Reshaping a nanobody against an AtuA-like ferredoxin-fold protein

The target, an AtuA-like ferredoxin-fold domain-containing protein from Pseudomonadota: MTTMPLHRLAHARTGDKGNRLSVSLIAHDPADWGLLTREVTEARVLALFAHRGASAVRHYLVPQLHAMNFVIEDALEGGSNTALCLGAHGKTLSYLLLGMEIDPDAGKYQPL

The starting nanobody: QLQLVESGGGLVQPGGSLRLSCEASGSINSDMSMAWYRQAPGKQRELVAWIFHLGIALYADSVKGRFTISRDNAKNTVYLQMNSLRPEDTAIYYCAAVLYRDDDDDYHWGKGTPVTVSS

Predicted complex (target, then binder):
Amino acid sequence: MTTMPLHRLAHARTGDKGNRLSVSLIAHDPADWGLLTREVTEARVLALFAHRGASAVRHYLVPQLHAMNFVIEDALEGGSNTALCLGAHGKTLSYLLLGMEIDPDAGKYQPL
Amino acid sequence: QLQLVESGGGLVQPGGSLRLSCEASGSINSDMSMAWYRQAPGKQRELVAWIFHLGIALYADSVKGRFTISRDNAKNTVYLQMNSLRPEDTAIYYCAAVLYRDDDDDYHWGKGTPVTVSS
Repeated sequence: MTTMPLHRLAHARTGDKGNRLSVSLIAHDPADWGLLTREVTEARVLALFAHRGASAVRHYLVPQLHAMNFVIEDALEGGSNTALCLGAHGKTLSYLLLGMEIDPDAGKYQPL
Repeated sequence: QLQLVESGGGLVQPGGSLRLSCEASGSINSDMSMAWYRQAPGKQRELVAWIFHLGIALYADSVKGRFTISRDNAKNTVYLQMNSLRPEDTAIYYCAAVLYRDDDDDYHWGKGTPVTVSS
């Protein structure tokens, strides 16, 4: 099976407040909405950001716009090390999400 | 307890502008999304614009570039700026507040404000 990076299927928009990162994913093609909802889960996003201190992820779906939003708690732990967090601004962190590996055949095959 | 009251609708010529307001009677907490929907006669209610609690705004393709949603949490108010209005924008416009829940999102709806775009 061959995976592809998420940026092939969606683009991202970001917002932040304090230690919270908000990342919206918008499908390039509405036909891929089902794949995105199956593959880009709260658990996978939390795992992806765990090394940055993320403590929780909430997931909001807007199916009518083929979009979803993740709110990631404690993902922006910058503190007194602002220079070390230069790459931690929301746009750079959206690139981390957009590199998630997606199996385009997810949900098409169910083993017995 | 949460009540939403829309205002700013009316009759406008094609190409005109309107600004809708939606005031909440309770606190709009920082975890709520706000949205505008519309329903034309004989049609299903459709999503027009959505703003997440951290400010990311999304739009239906039919209104992108013409409509802007914004929120002022200090005033418990959400706005929809509608520019370059067309006759197909004629509808009753509804404000919604969406409270996230584990099993289901809880929608709170306003009563609607009518918008008519006609020459």

The site lies mostly on target strands, around R13 to I26, R58 to V62 and A67 to E73, with Q64 and L65 in a helix. The binder meets it chiefly through CDR2. Numbering runs sequentially along each chain, and every swap is in the binder. All structures and effects are computed, not measured, with each outcome resting on a prediction of the interface. Each trial is compared with the best design so far, called the working design.

In CDR2, F52 rests on target V62 and N69, I56 on target R13, T14, S22 and S24, and Y59 grazes target L65. In CDR3, Y100 meets target R58 and Y60. Is the combination F52->H, I56->S, Y59->M and Y100->L a downgrade?

Yes, a large predicted downgrade, with no reliable pose. Making positions 52 and 56 polar may sacrifice nonpolar packing.

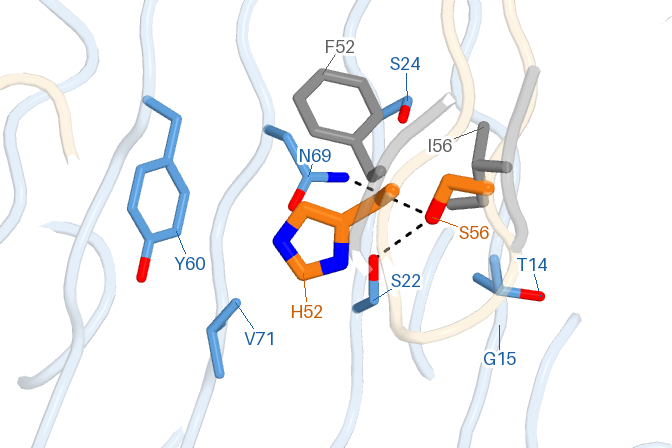
I56->S and F52->H near target S22, S24 and N69, with old side chains gray, new ones orange and target residues blue. Only one of the repeated predictions is pictured each time, with dashes for its possible hydrogen bonds; a bond that most other predictions lack is treated as absent in the text.

F52 and Y100 lay aromatic rings against the target strands. Does a variant with F52->M and Y100->D show enhanced affinity?

No, predicted affinity is greatly diminished. The binder's placement is uncertain, so the loss of ring packing is only a possible cause.

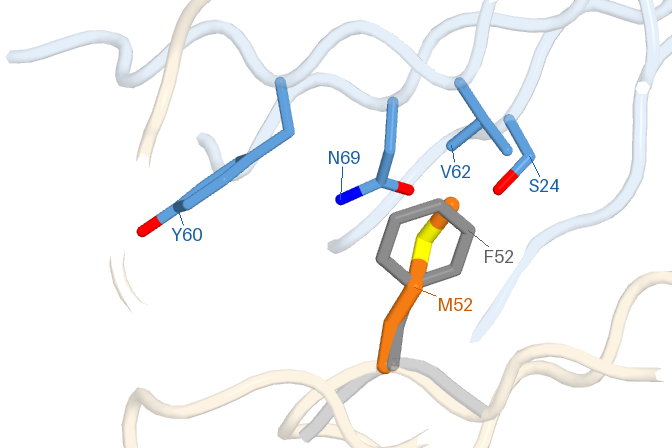
F52->M beside target Y60, V62 and N69.

In CDR2, L54 touches target K17 and S22, A57 makes a backbone hydrogen bond to target R13, and L58 sits against target I26 and L65. What would you anticipate from L54->K, A57->S, L58->F and Y100->P?

A steep decline in predicted binding, without a trustworthy pose. The lysine might repel target K17, and proline might distort CDR3.

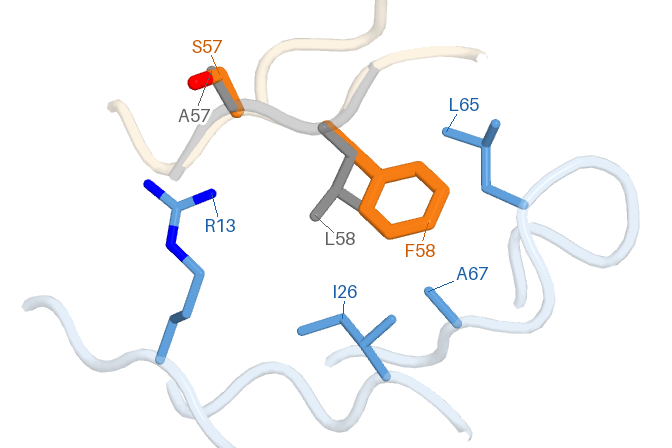
L58->F and A57->S near target R13, I26 and L65, with the variant overlaid on the working design's pose.

Residues 56 to 58 span the surface from target S22 to L65. Is I56->V with A57->V, L58->Y and Y100->V affinity-enhancing, affinity-reducing or neutral?

Strongly affinity-reducing, by prediction. No contacts can be trusted, though tyrosine may fit poorly where leucine meets the aliphatic target residues I26 and L65.

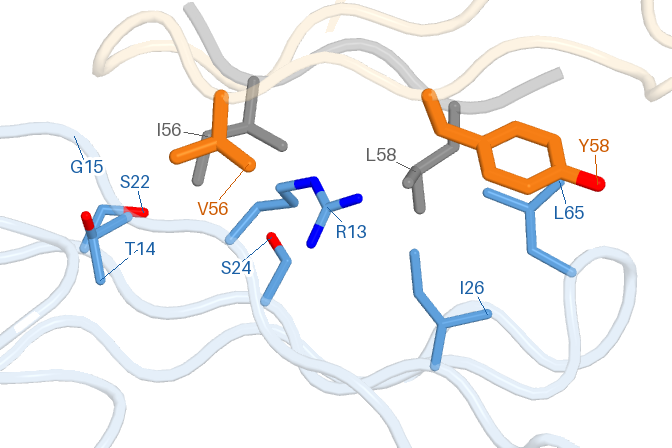
I56->V and L58->Y near target S22, I26 and L65.

I56 lies against target S22 and S24, while I28 in CDR1 and D104 and Y107 in CDR3 make no lasting contact. What is the expected effect of I28->V, I56->E, D104->R and Y107->F?

They are expected to diminish binding. Charge changes in both CDR2 and CDR3, but without a dependable pose the cause stays open.

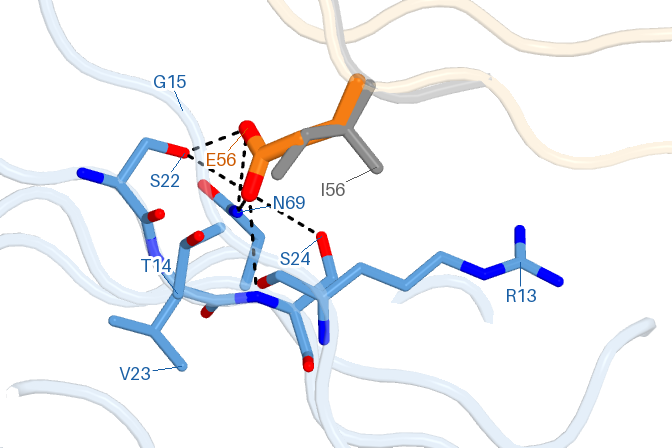
I56->E among target R13, S22, S24 and N69.

F52 and I56 cover neighboring target strands, A57 bonds to target R13, and Y100 leans on target R58 and Y60. After F52->L, I56->H, A57->Q and Y100->R, does binding go down?

Yes, predicted binding falls sharply, and the pose is unresolved. Placing arginine near target R58 could add charge repulsion to disturbed CDR2 packing.

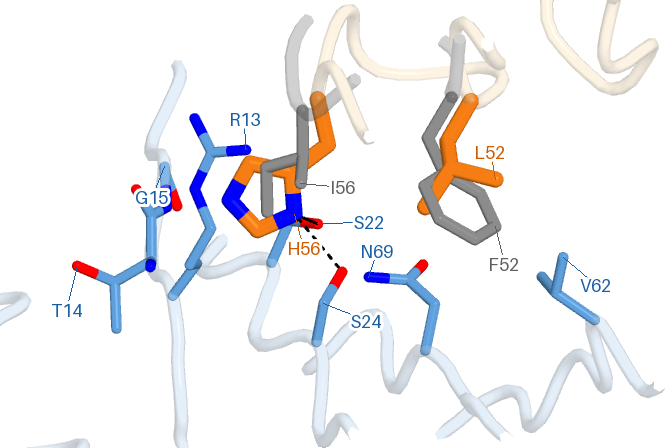
I56->H and F52->L near target S22, S24 and V62.

L54 touches target K17 and S22, whereas D105 in CDR3 has no steady partner. Should L54->M with D105->Q be considered a downgrade?

No, it is a predicted upgrade, and both swaps enter the working design. The flexible M54 reaches target D16, K17, R20, S22 and V71, and Q105 hydrogen-bonds to the backbone of target L61. Glutamine is longer than aspartate and can donate a hydrogen bond, which may suit an exposed backbone. Either swap could account for the gain.

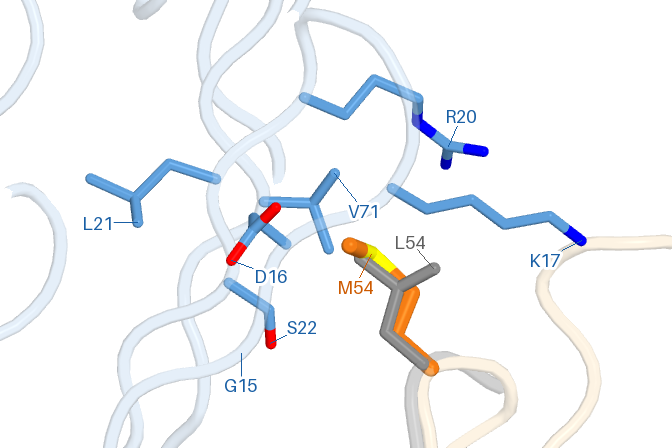
L54->M among target D16, K17, R20, S22 and V71.

H53 in CDR2 now just brushes target K17, and Y59 target L65, while F52 and I56 keep their original partners. Do F52->M, H53->L, I56->V and Y59->L enhance affinity?

No, modelled affinity is diminished. M52 meets target S24 and N69 but leaves V62, and V56 only skims its site. L53 gains target V71, L59 stays marginal, and binder D31 and Q105 pick up contacts with target Y60. Looser packing at 52 and 56 plausibly outweighs these additions.

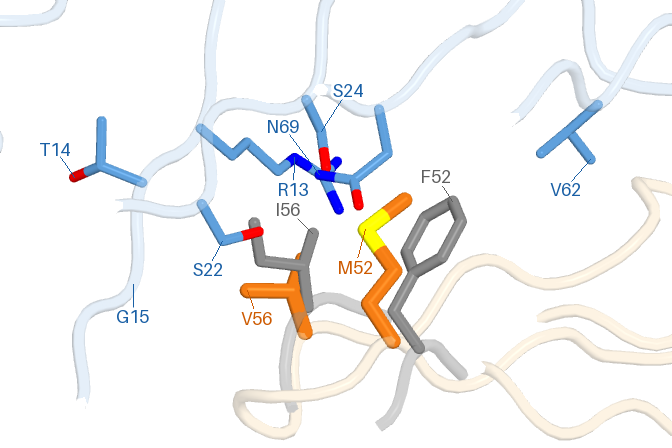
I56->V and F52->M near target R13, S24, V62 and N69.

D31 in CDR1 forms salt bridges with target R20 and R58, and F52 still covers target V62 and N69. What would you anticipate from D31->T, F52->T, H53->I and Y59->F?

A large computed decline, with no settled pose. Threonine supplies neither the charge of D31 nor the broad face of F52, and either loss may matter.

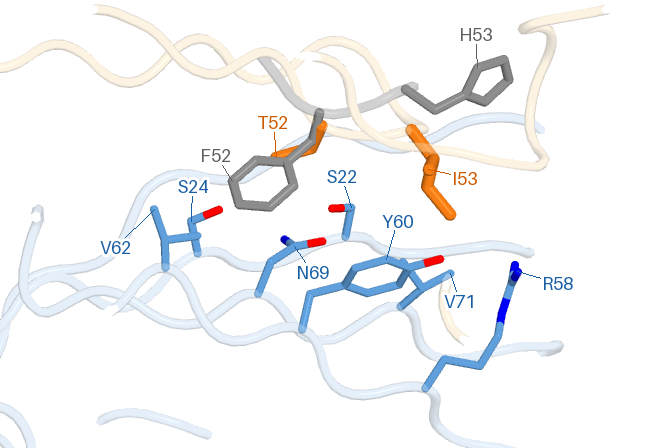
F52->T and H53->I near target Y60, V62, N69 and V71.

S33 in CDR1 has no stable contact, H53 grazes target K17, M54 lies around target R20 and S22, and Y100 rests on target Y60. How would you classify S33->A, H53->P, M54->L and Y100->L together?

As strongly affinity-enhancing in the prediction, and all four are carried forward. A33, P53 and L100 all contact target Y60, as binder W50 and F52 now do. P53 also meets target V71, L100 meets target R58, and the restored L54 stays by target R20 and S22. Backbone hydrogen bonds link A33 to target Y60 and P53 to target S22.

Compact nonpolar side chains probably let the loops close around the target tyrosine, though no swap can be credited alone. Y100->L also appears in the first trial, so its companions matter.

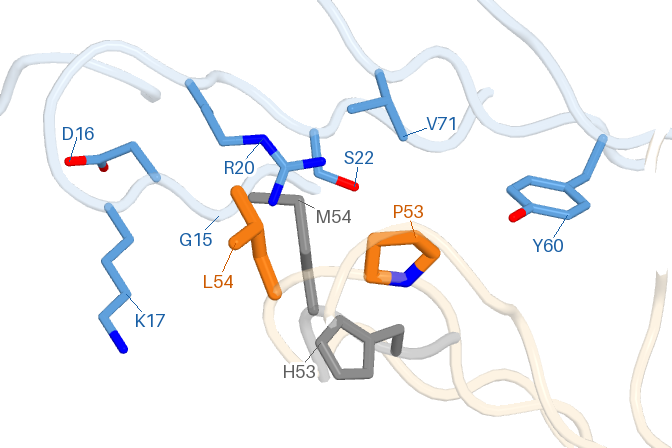
M54->L and H53->P near target R20, S22, Y60 and V71.

I56 now touches target R13, T14, G15 and S22, V98 in CDR3 touches target Y60, and binder I28 and D103 have no regular partners. What effect is expected from I28->V, I56->E, V98->I and D103->G?

They are expected to enhance binding, and all join the working design. E56 stays against target R13 and hydrogen-bonds to target S22, S24 and N69. I98 keeps target Y60, V28 and G103 stay uninvolved, and the backbone bonds of A33 and P53 disappear.

A carboxylate can accept bonds from hydroxyls and an amide, which isoleucine cannot, and this may explain the gain. Yet the same swaps at 28 and 56 belong to the losing fifth trial, so any benefit seems to depend on the surrounding sequence.

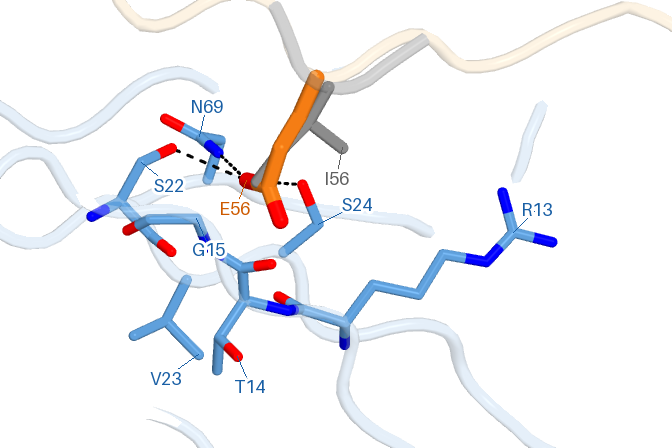
I56->E beside target R13, S22, S24 and N69.

F52 lies on target Y60, V62 and N69, next to the hydrogen bonds of E56. Is F52->Y with E56->N a downgrade?

Yes, a large one by prediction. Y52 keeps the same partners, but N56 bonds only to target S24. D31 also loses a backbone bond to target R58, and P53 leaves target V71. Shorter, neutral asparagine probably cannot span the polar patch.

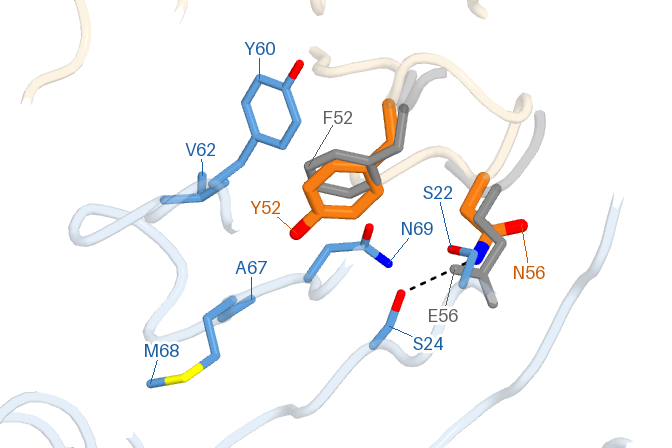
E56->N and F52->Y near target S24, Y60, V62 and N69.

D31 pairs with target R20 and R58, A33 and P53 flank target Y60, and E56 holds the polar patch. Do D31->F, A33->L, P53->I and E56->S enhance affinity?

No, computed affinity is much diminished, and no clear pose emerges. Lost acidic groups and crowding around target Y60 are both plausible causes.

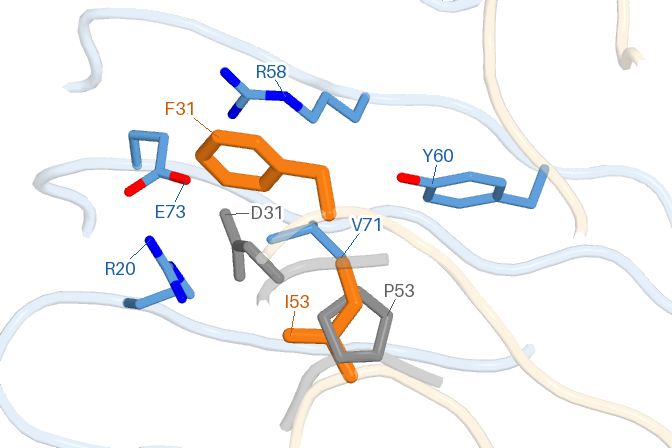
D31->F and P53->I near target R20, R58, Y60 and V71.

F52, P53 and I98 gather around target Y60, while L58 meets target I26 and L65. What would you anticipate from F52->T, P53->L, L58->V and I98->D?

A marked decline in predicted binding. The pose is unreliable, but shrinking 52 and 58 and putting a charge at 98 could erode the nonpolar contact surface.

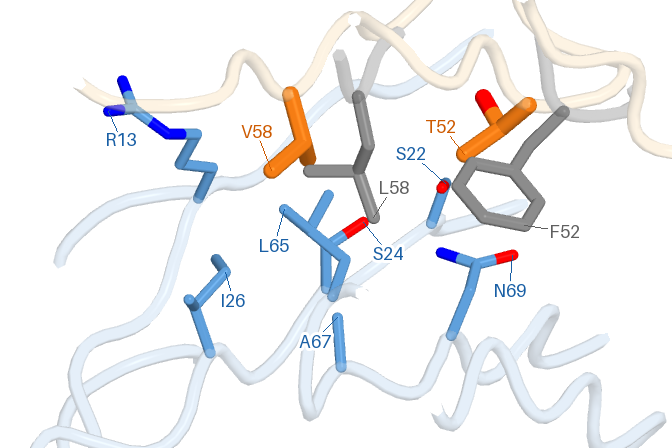
L58->V and F52->T near target I26, L65 and N69.

D31 and L100 both contact target R58, E56 adjoins target R13, and L58 adjoins target I26. How would you classify D31->E, E56->K, L58->Q and L100->D?

As strongly affinity-reducing in the model, with no credible pose. Lysine at 56 cannot accept hydrogen bonds as glutamate does and may repel target R13.

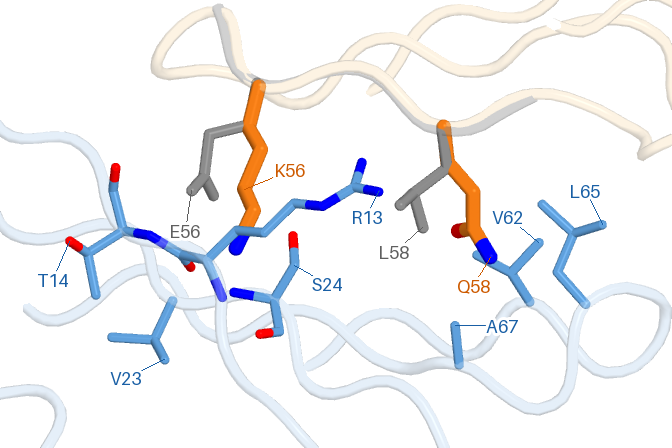
E56->K and L58->Q near target R13, S24 and L65, with the variant overlaid on the working design's pose.

F52 and E56 share target N69, one through packing and the other through a hydrogen bond. What is the expected effect of F52->W with E56->G?

They are expected to diminish binding greatly. W52 keeps the old partners, adds target A67 and M68, and hydrogen-bonds to target S24. However, G56 has no persistent contact, and binder W50 loses target Y60. A broader ring apparently cannot make up for the glutamate's bonds, and may displace its neighbors.

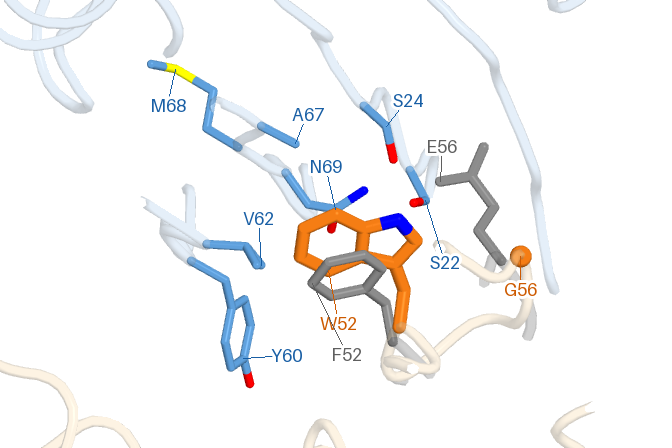
F52->W and E56->G among target S24, Y60, A67, M68 and N69.

F52 and P53 press on target Y60, E56 bonds to the polar patch, and A57 now only grazes target R13. After F52->Y, P53->N, E56->S and A57->E, does binding go down?

Yes, predicted binding drops a long way, leaving the pose in doubt. Serine may be too short at 56, and asparagine too polar at 53.

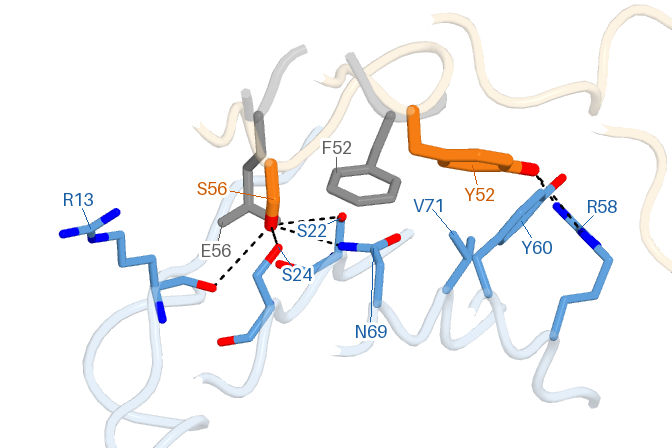
E56->S and F52->Y near target S22, S24, Y60 and N69.

D31 and L54 both meet target R20, E56 bonds to target S22, S24 and N69, and Y59 skims target L65. Is D31->Y with L54->Y, E56->L and Y59->M a downgrade?

Yes, a severe predicted downgrade. Both new tyrosines hydrogen-bond to target R20, and Y31 also to target E73 and Y60. L56 rests on target R13, T14 and S22 without such bonds, and M59 remains peripheral. The new bonds probably fail to repay the lost salt bridges and glutamate network.

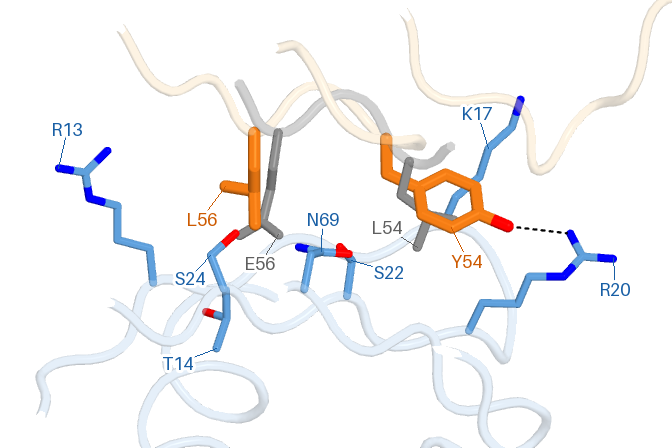
E56->L and L54->Y near target R13, K17, R20 and S22.

W50 and F52 in CDR2 cover target Y60 and V62, P53 meets target Y60 and V71, and E56 spans the polar patch. Do W50->M, F52->H, P53->W and E56->D enhance affinity?

No, modelled affinity is heavily diminished, and the contacts cannot be read with confidence. Aspartate keeps the charge but may lack the reach, while the other swaps could disrupt packing around target Y60.

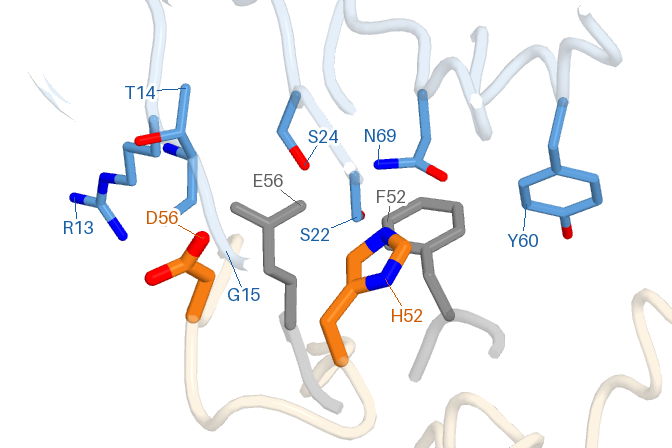
E56->D and F52->H near target S22, S24, Y60 and N69.

The best design overall comes from the eleventh trial. It carries I28->V, S33->A, H53->P, I56->E, V98->I, Y100->L, D103->G and D105->Q, with position 54 back at leucine. Its interface is confidently modelled and predicted to be far better than that of the starting nanobody.

Its sequence: QLQLVESGGGLVQPGGSLRLSCEASGSVNSDMAMAWYRQAPGKQRELVAWIFPLGEALYADSVKGRFTISRDNAKNTVYLQMNSLRPEDTAIYYCAAILLRDGDQDYHWGKGTPVTVSS

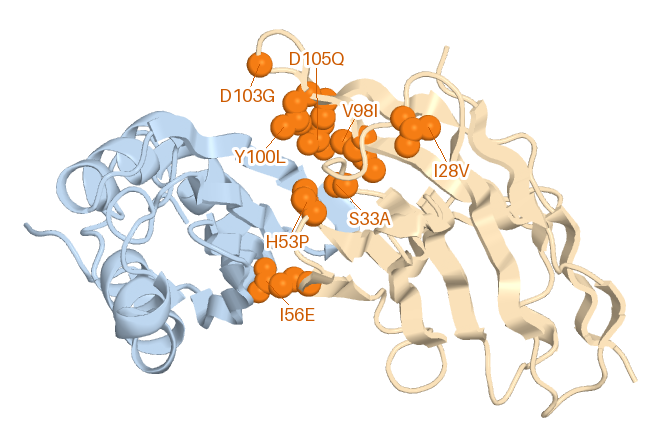
The whole final complex, with the target pale blue, the binder pale orange and side chains that differ from the start as orange spheres.

Against this target, the predictions favor a nonpolar collar around target Y60: aromatic W50 and F52, compact A33 and P53, and aliphatic I98 and L100. Leucines extend the packing, with L54 by target K17 and S22, L58 on target I26 and L65, and framework L47 on target Q64 and L65. With that packing in place, they favor glutamate at 56 to reach target S22, S24 and N69, aspartate at 31 for target R20 and R58, and possibly glutamine at 105 for the backbone of target L61.

They disfavor replacing F52 or L58, putting bulky residues at 33 or 53, adding charge at 98 or 100, and shortening, neutralizing or reversing the acid at 56. Because every trial combines swaps, these preferences are best treated as features of the whole interface.